Target, an RNA-binding protein from Actinomycetes (possibly a single domain of it): MAEQLTKWSVTDGTVVRHMHYGLRVQIPSGEIGVVDRVDIADNYVNPADWPAIGSVVTVVGAGYAGSQLRLSTRPSHLDEARARTASTGEATARAGAEDLKGTQRVRPGEATR

Starting binder, an antibody Fv: VH: QVQLQESGPGLVKPSETLSLTCTVSGFINEYNQFHWVRQAPGKGLEWLGVIFGLDTTVYNTPFTSRLTISVDTSKNQFSLKLSSVTAADTAVYYCARVDALYNIHWGQGTLVTVSS VL: EIVLTQSPDFQSVTPKEKVTITCRASQSVRKVLHWYQQKPDQSPKLLIKHATTLESGIPSRFSGSGSGTDFTLTINSLEAEDAATYYCQQTFNAPWTFGQGTKLEIK

Folding the sequences together gives this model.
């Protein structure tokens, strides 16, 4: 059973329709989310220049309005989402390194210093 | 298990319209994509087009003026019509169903020959 | 339109050897590229989806790699049954396109 997409999660989606208010985008769970026209980019985008139907776009989860998934394709939201993942990944890497205590990182006779 | 079956006439005269139907076992719904792909004898695979959400079509550039893809949900069928055919349209025609995870099911293919 | 160019067009191969087929895209498709096997008179059979993900039921001797514009399908120990034509396909942007195909034959 797929859970709801977490806010700030990054995933790919396919643009399946253009609406007056923005994009309908299907994500891997099969769920259809909405990218409001103001969340397509950090500045105004003419509807003629919106991501084409059938194109794959990177989306950031923006939470739910009721049962409706909200998404964003803003570069600033993507940068923020990736910054959040990098901070989490860095913390995880430190924990993983501690779990590997006792593991030689340099073999005897190679690049020991 | 989803199964797809193409049907239609195997012989079409030049300048006429090629018409094919794909019958899908199971429900046709708005969350899947329905595609047509063809392969001329001895040649590679050629994507023709897709229908999304039961009503939104995207066609490959050479076919935009001649190709229509449509869905009949009451019959669990989607269809291809290709107008003004020539010998160059002789091919095996495949239908396919694709979901958001790229789980894909192909029909077995049907040969259509365009000849007087 | 994104053009996919495969290499080689044709290869005659010996069983048990490693085979490598490449696919180059005219512009980035990130990882939204798939590999198909097709035998005569059969529908295309999906081997690898999204560049690297092995489809269920496909032998582990098949693997895929790459992202962006350069992709590789590898058959680590060729079996006689692997004689077929192989296609890459991108579904990153419509129109979705296939490579021209690579035919493998057994020596």
């Amino acid at each position: 059973m797929a859970e709801q997409l977490t806010k700030w999660s990054v995933t790919d989606g396919t643009v399946v329709r253009h609406m007056h208010y923005g994009l309908r985008v299907q994500i891997p769970s099969g769920e259809i989310g909405v990218v409001d026209r103001v969340d397509i980019a950090d500045n105004y985008v003419n509807p003629a220049d919106w991501p084409a139907i059938g194109s794959v776009v990177t989306v950031v989860g923006a939470g739910y309005a009721g049962s409706q998934l909200r998404l964003s394709t803003r570069p600033s939201h993507l940068d923020e989402a990736r910054a959040r993942t990098a901070s989490t990944g860095e913390a995880t890497a430190r924990a993983g390194a501690e779990d590997l205590k006792g593991t030689q990182r340099v073999r005897p006779g190679e690049a020991t210093r | 298990q989803v199964q797809l079956q193409e049907s239609g006439p195997g012989l079409v005269k030049p300048s006429e319209t090629l018409s094919l139907t794909c019958t899908v076992s199971g429900f046709i719904n708005e969350y899947n994509q329905f595609h047509w792909v063809r392969q001329a004898p001895g040649k590679g695979l050629e994507w023709l087009g897709v229908i999304f959400g039961l009503d939104t079509t995207v066609y490959n550039t050479p076919f935009t003026s001649r190709l229509t893809i449509s869905v009949d949900t009451s019959k669990n069928q989607f269809s291809l019509k290709l107008s003004s055919v020539t010998a160059a349209d002789t091919a095996v025609y495949y239908c396919a169903r694709v979901d958001a995870l790229y789980n894909i099911h192909w029909g077995q293919g049907t040969l259509v020959t365009v000849s007087s | 339109e994104i053009v996919l160019t495969q290499s080689p067009d044709f290869q005659s191969v010996t069983p048990k050897e490693k085979v490598t087929i490449t696919c180059r895209a005219s512009q980035s498709v990130r990882k939204v590229l798939h590999w198909y096997q097709q035998k005569p008179d059969q529908s295309p059979k999906l081997l690898i989806k999204h560049a690297t993900t092995l489809e269920s039921g496909i032998p582990s001797r098949f693997s895929g790699s790459g992202s962006g514009t350069d992709f590789t399908l590898t058959i680590n120990s060729l079996e006689a049954e692997d004689a077929a034509t192989y296609y890459c396909q991108q579904t990153f942007n419509a129109p979705w396109t296939f490579g021209q195909g690579t035919k493998l034959e057994i020596k």

The site consists mostly of strands, around target residues D12 to R17, Q26 to I32 and I53 to T58, with P28, S29 and I53 in loops. The heavy chain meets target T14, V16, R17, Q26, P28, I53 and G54, while the light chain meets D12, S55, V56 and T58. Antibody residues are labelled by chain and numbered sequentially along it. All structures and outcomes here are computed, and none has been tested experimentally.

The first design combines heavy-chain L101Y with light-chain K31N. The leucine, in CDR-H3, rests against target P28, while the lysine, in CDR-L1, has no stable contact with the target. If both mutations are applied, binding is predicted to go down, so the starting design remains the incumbent. The tyrosine lies against target P28 and S29 and hydrogen-bonds to their backbone, and the asparagine makes no lasting contact. Light-chain V32 loses its packing on target V56, which may contribute to the decline, but this comparison cannot assign the cost to either mutation.

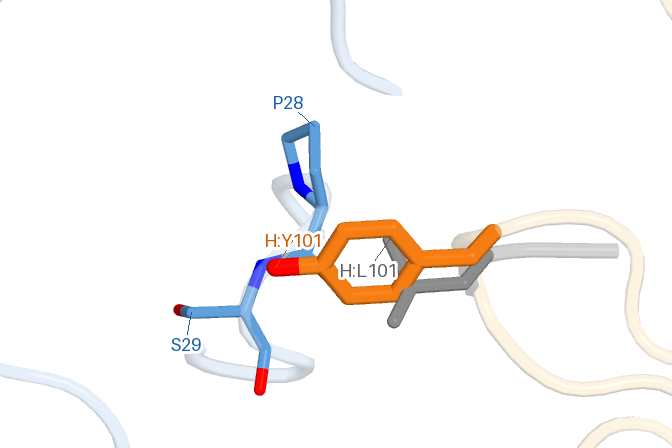
Heavy-chain L101Y beside target P28 and S29, with the old side chain in gray, the new one in orange and target residues in blue. Each close-up shows one of several predicted models, with close polar atoms joined by dashes; the description keeps to bonds found in a majority of the models.

The next design pairs heavy-chain D99R, in CDR-H3, with light-chain K31N. Neither original residue holds a steady contact with the target. In terms of predicted binding, the pair is a large improvement, and both mutations are carried forward. The new side chains do not engage the target either, but other contacts change. Heavy-chain Q33 gains a hydrogen bond to target Q26, heavy-chain L101 gains a backbone hydrogen bond with P28, and heavy-chain A100 moves its packing from Q26 and P28 to S29. The benefit appears indirect, perhaps through a resettling of CDR-H3.

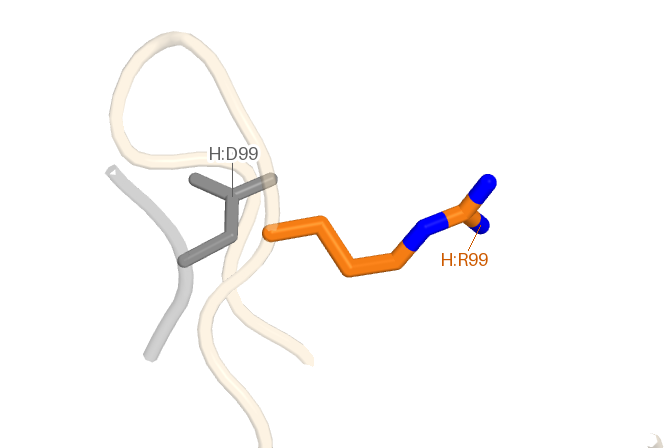
Heavy-chain D99R, with no target residue near enough to be drawn.

Heavy-chain F52N replaces a CDR-H2 ring that lies across target T14, V16, I53 and G54. The mutant is predicted to be strongly affinity-reducing and is set aside. No reliable bound arrangement emerges for it, so its contacts cannot be described. A small polar amide is probably a poor substitute for a ring covering this largely nonpolar patch.

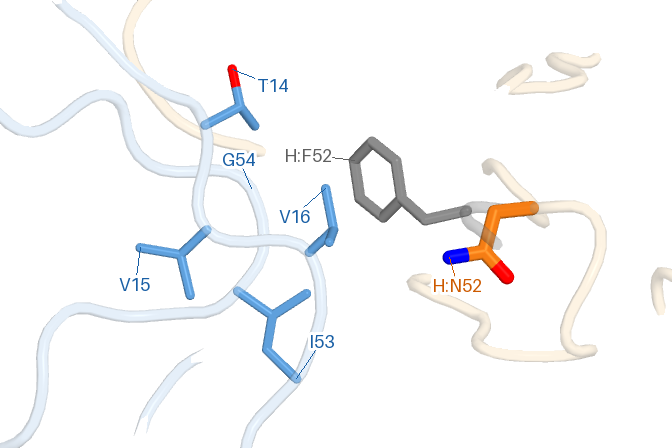
Heavy-chain F52N, laid onto the incumbent's pose, with target T14, V15, V16, I53 and G54.

Heavy-chain T56F enlarges a CDR-H2 residue that touches target I53. With this mutation, binding is expected to stay flat, and the incumbent stands. The pose shifts, and the new ring meets target V16, R17, R24 and I32. Heavy-chain F52 gains target Q26 but leaves I53 and G54, and heavy-chain Y31 leaves I32. The gains and losses plausibly cancel.

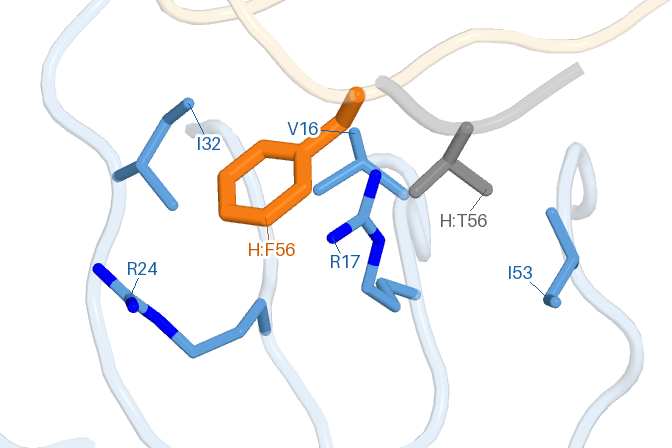
Heavy-chain T56F with target V16, R17, R24, I32 and I53.

Heavy-chain Y31W and A100I are introduced together. The tyrosine, in CDR-H1, makes a backbone hydrogen bond to target Q26 and leans on I32, while the alanine sits against S29. For predicted binding, the pair is a large step backward from the incumbent, and neither mutation is kept. The tryptophan retains the hydrogen bond and covers target G30, E31 and I32, and the isoleucine still touches S29. These contacts do not explain the loss, although added bulk at either position could be responsible.

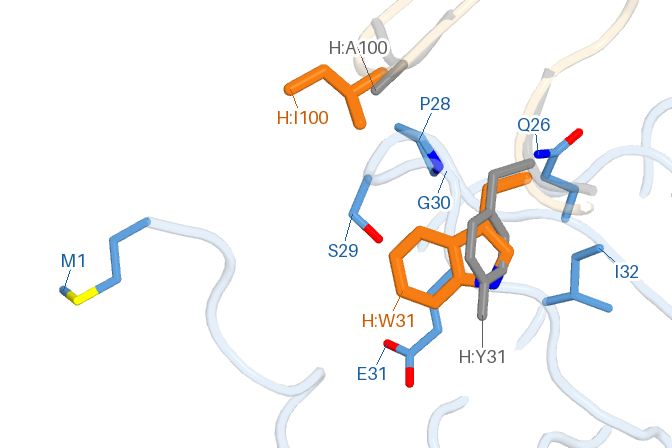
Heavy-chain Y31W and A100I with target residues including Q26 and P28 to I32.

Light-chain A94L alters a CDR-L3 residue that sits against target G54 and shares a backbone hydrogen bond with it. The prediction classes this mutant as strongly affinity-reducing, so alanine stays. The leucine still touches G54, but the hydrogen bond is gone. Heavy-chain F52, V58 and A100 lose contact with target T14, I53 and S29, respectively, while heavy-chain L101 gains D12. The larger side chain probably prevents the backbones from approaching closely and disturbs the wider interface.

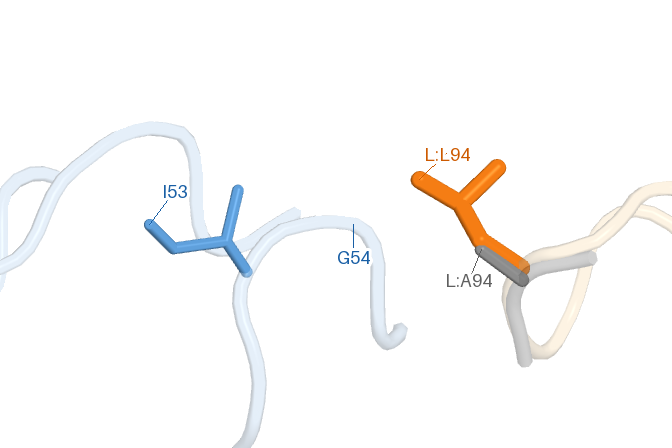
Light-chain A94L with target I53 and G54, the earlier binder laid onto the new pose.

Heavy-chain A100I now appears alone, replacing the methyl group that meets target S29. If it is applied, predicted binding falls sharply, and the incumbent is unchanged. The variant cannot be placed on the target with confidence. A branched side chain may not fit beside this target loop. This mutation could account for the loss seen with heavy-chain Y31W, whose own effect remains unknown.

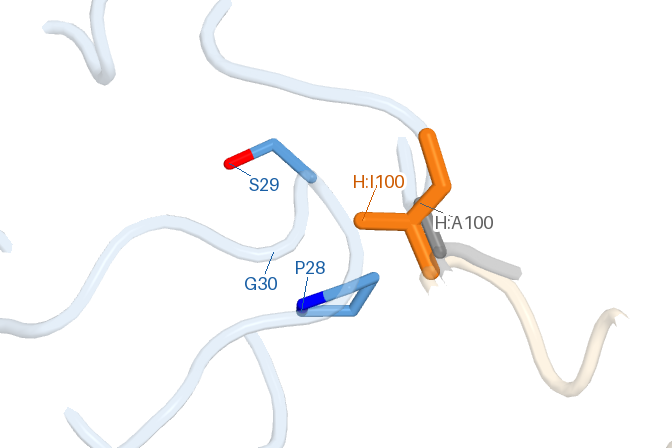
Heavy-chain A100I with target P28, S29 and G30.

Another design combines light-chain R30K and F92Y. The arginine, in CDR-L1, forms a salt bridge with target D12 and a hydrogen bond to T58. The phenylalanine, in CDR-L3, packs against target V56 and pairs with its backbone. In modelled binding, the design is a step backward and is not retained. The tyrosine reproduces the V56 contacts, whereas the lysine keeps the salt bridge but loses the bond to T58. Arginine's broader guanidinium group may be needed to reach both partners, though a cost from the tyrosine cannot be excluded.

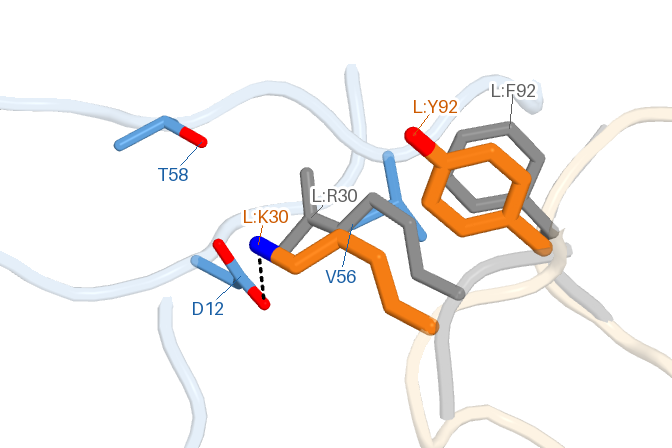
Light-chain F92Y and R30K with target D12, V56 and T58.

Light-chain R30T puts a short, neutral residue in place of the same arginine bridging target D12 and T58. The mutant is computed to be strongly affinity-reducing, and arginine is kept. Threonine makes no persistent contact with the target. Together with the milder decline of the lysine design, this suggests that both charge and reach matter here.

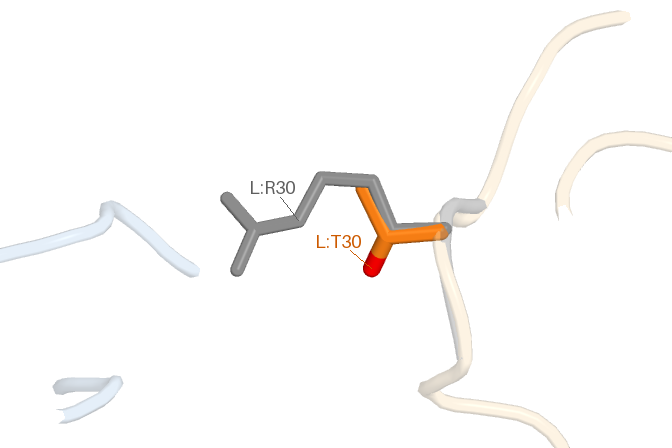
Light-chain R30T, the earlier binder laid onto the new pose, with no target residue near enough to be drawn.

Heavy-chain V58M lengthens a CDR-H2 side chain that rests on target I53. With methionine in place, binding is expected to go down, so valine stays. The methionine touches both I53 and G54, and the contacts give no clear reason for the decline. A flexible chain may be costlier to hold in place than compact valine.

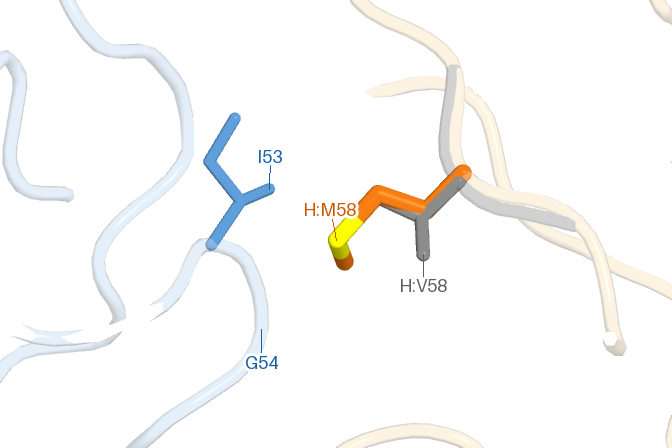
Heavy-chain V58M with target I53 and G54, the earlier binder laid onto the new pose.

Light-chain N93L changes a CDR-L3 residue lying against target S55. In terms of predicted binding, it is neither a gain nor a loss, and the incumbent keeps asparagine. Leucine makes the same contact, which suggests that the polar amide contributes little here.

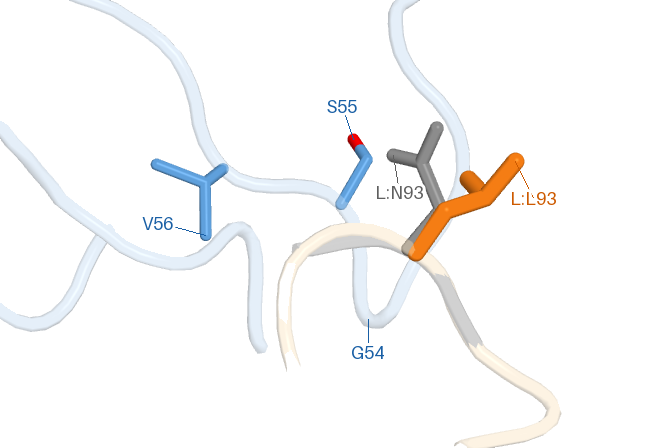
Light-chain N93L with target G54, S55 and V56.

Heavy-chain L101Y returns as a single mutation. In the incumbent, the leucine packs against target P28 and shares a backbone hydrogen bond with it. The mutant is predicted to be affinity-enhancing and becomes the incumbent. Tyrosine preserves these contacts and extends to S29, so its ring likely covers the loop more fully. This design differs from the first one tried only by heavy-chain D99R, which points to that mutation as an important support, perhaps through the positioning of CDR-H3.

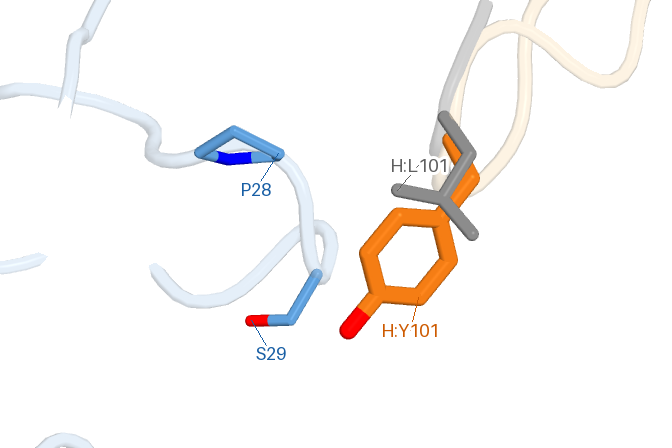
Heavy-chain L101Y with target P28 and S29.

Light-chain W96Y replaces a CDR-L3 tryptophan that only grazes target G54. If it is applied, binding is predicted to go up, and the mutation is carried forward. The tyrosine packs against G54 and hydrogen-bonds to its backbone. Glycine leaves its backbone accessible, which probably suits a ring tipped with a hydroxyl group.

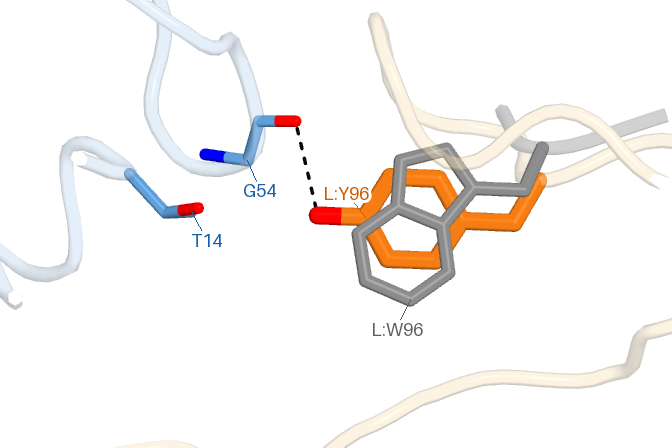
Light-chain W96Y with target T14 and G54.

Heavy-chain D55N neutralizes the CDR-H2 aspartate that forms a salt bridge with target R17. For modelled binding, the design is about level with the incumbent, so aspartate remains. The asparagine only brushes R17. The salt bridge therefore seems to add little net benefit, as is common when water competes for charged groups.

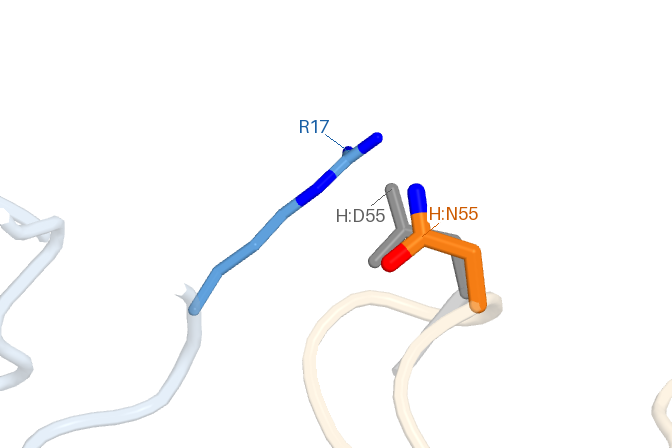
Heavy-chain D55N with target R17.

Heavy-chain A100N is combined with light-chain T91V. The alanine contacts target S29, and the threonine, in CDR-L3, lies at the edge of contact with V56. The double mutant is predicted to be affinity-reducing and is not adopted. The valine remains marginal to V56, and the asparagine only skims target P28, S29 and G30. Heavy-chain Y101 gains a hydrogen bond to target T14 and packing on Q26 and I27, but gives up its backbone bond with P28 and its contact with S29. Heavy-chain Y31 also leaves target G30. A rearranged CDR-H3 is a plausible cause, although neither mutation is tested alone.

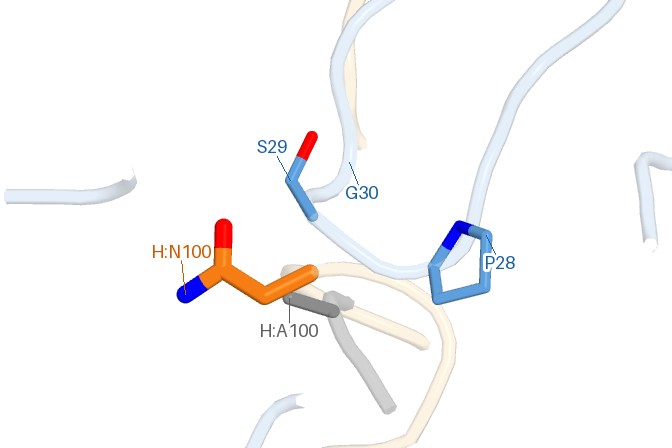
Heavy-chain A100N with target P28, S29 and G30.

The best design overall carries heavy-chain D99R and L101Y with light-chain K31N and W96Y. It is predicted to bind far better than the start, and its interface is modelled with confidence.

Final binder: VH: QVQLQESGPGLVKPSETLSLTCTVSGFINEYNQFHWVRQAPGKGLEWLGVIFGLDTTVYNTPFTSRLTISVDTSKNQFSLKLSSVTAADTAVYYCARVRAYYNIHWGQGTLVTVSS VL: EIVLTQSPDFQSVTPKEKVTITCRASQSVRNVLHWYQQKPDQSPKLLIKHATTLESGIPSRFSGSGSGTDFTLTINSLEAEDAATYYCQQTFNAPYTFGQGTKLEIK

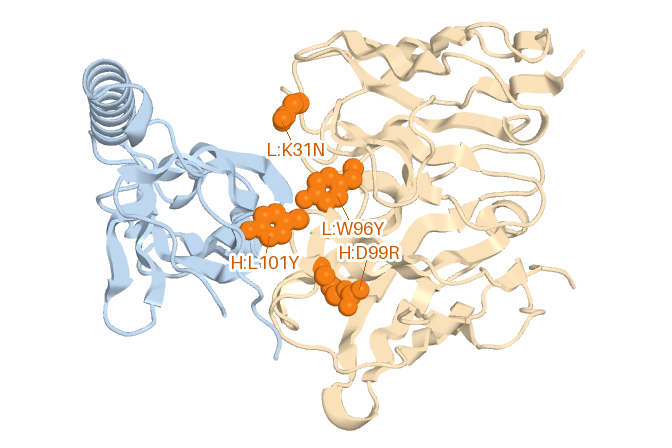
The whole final complex, with the target in pale blue, the binder in pale orange and side chains that differ from the start as orange spheres.

Against this target, the predictions favor aromatic residues at heavy-chain 52, over target T14, V16, I53 and G54, and at heavy-chain 101, where tyrosine covers the P28–S29 loop. They also favor tyrosine at light-chain 96 to bond with the G54 backbone, and arginine at light-chain 30 to reach both D12 and T58. Backbone hydrogen bonds from heavy-chain Y31 and Y101 and light-chain F92 and A94 run through the preferred interface. Heavy-chain R99, tested only alongside light-chain N31, is favored despite having no steady target contact.

The predictions prefer small side chains where the fit appears close: alanine at heavy-chain 100 and light-chain 94, and valine at heavy-chain 58. Heavy-chain 55 and 56 and light-chain 93 tolerate the replacements tried, without gain. The changes to avoid are added bulk at the close-fitting positions, loss of the heavy-chain 52 ring and loss of the light-chain 30 arginine.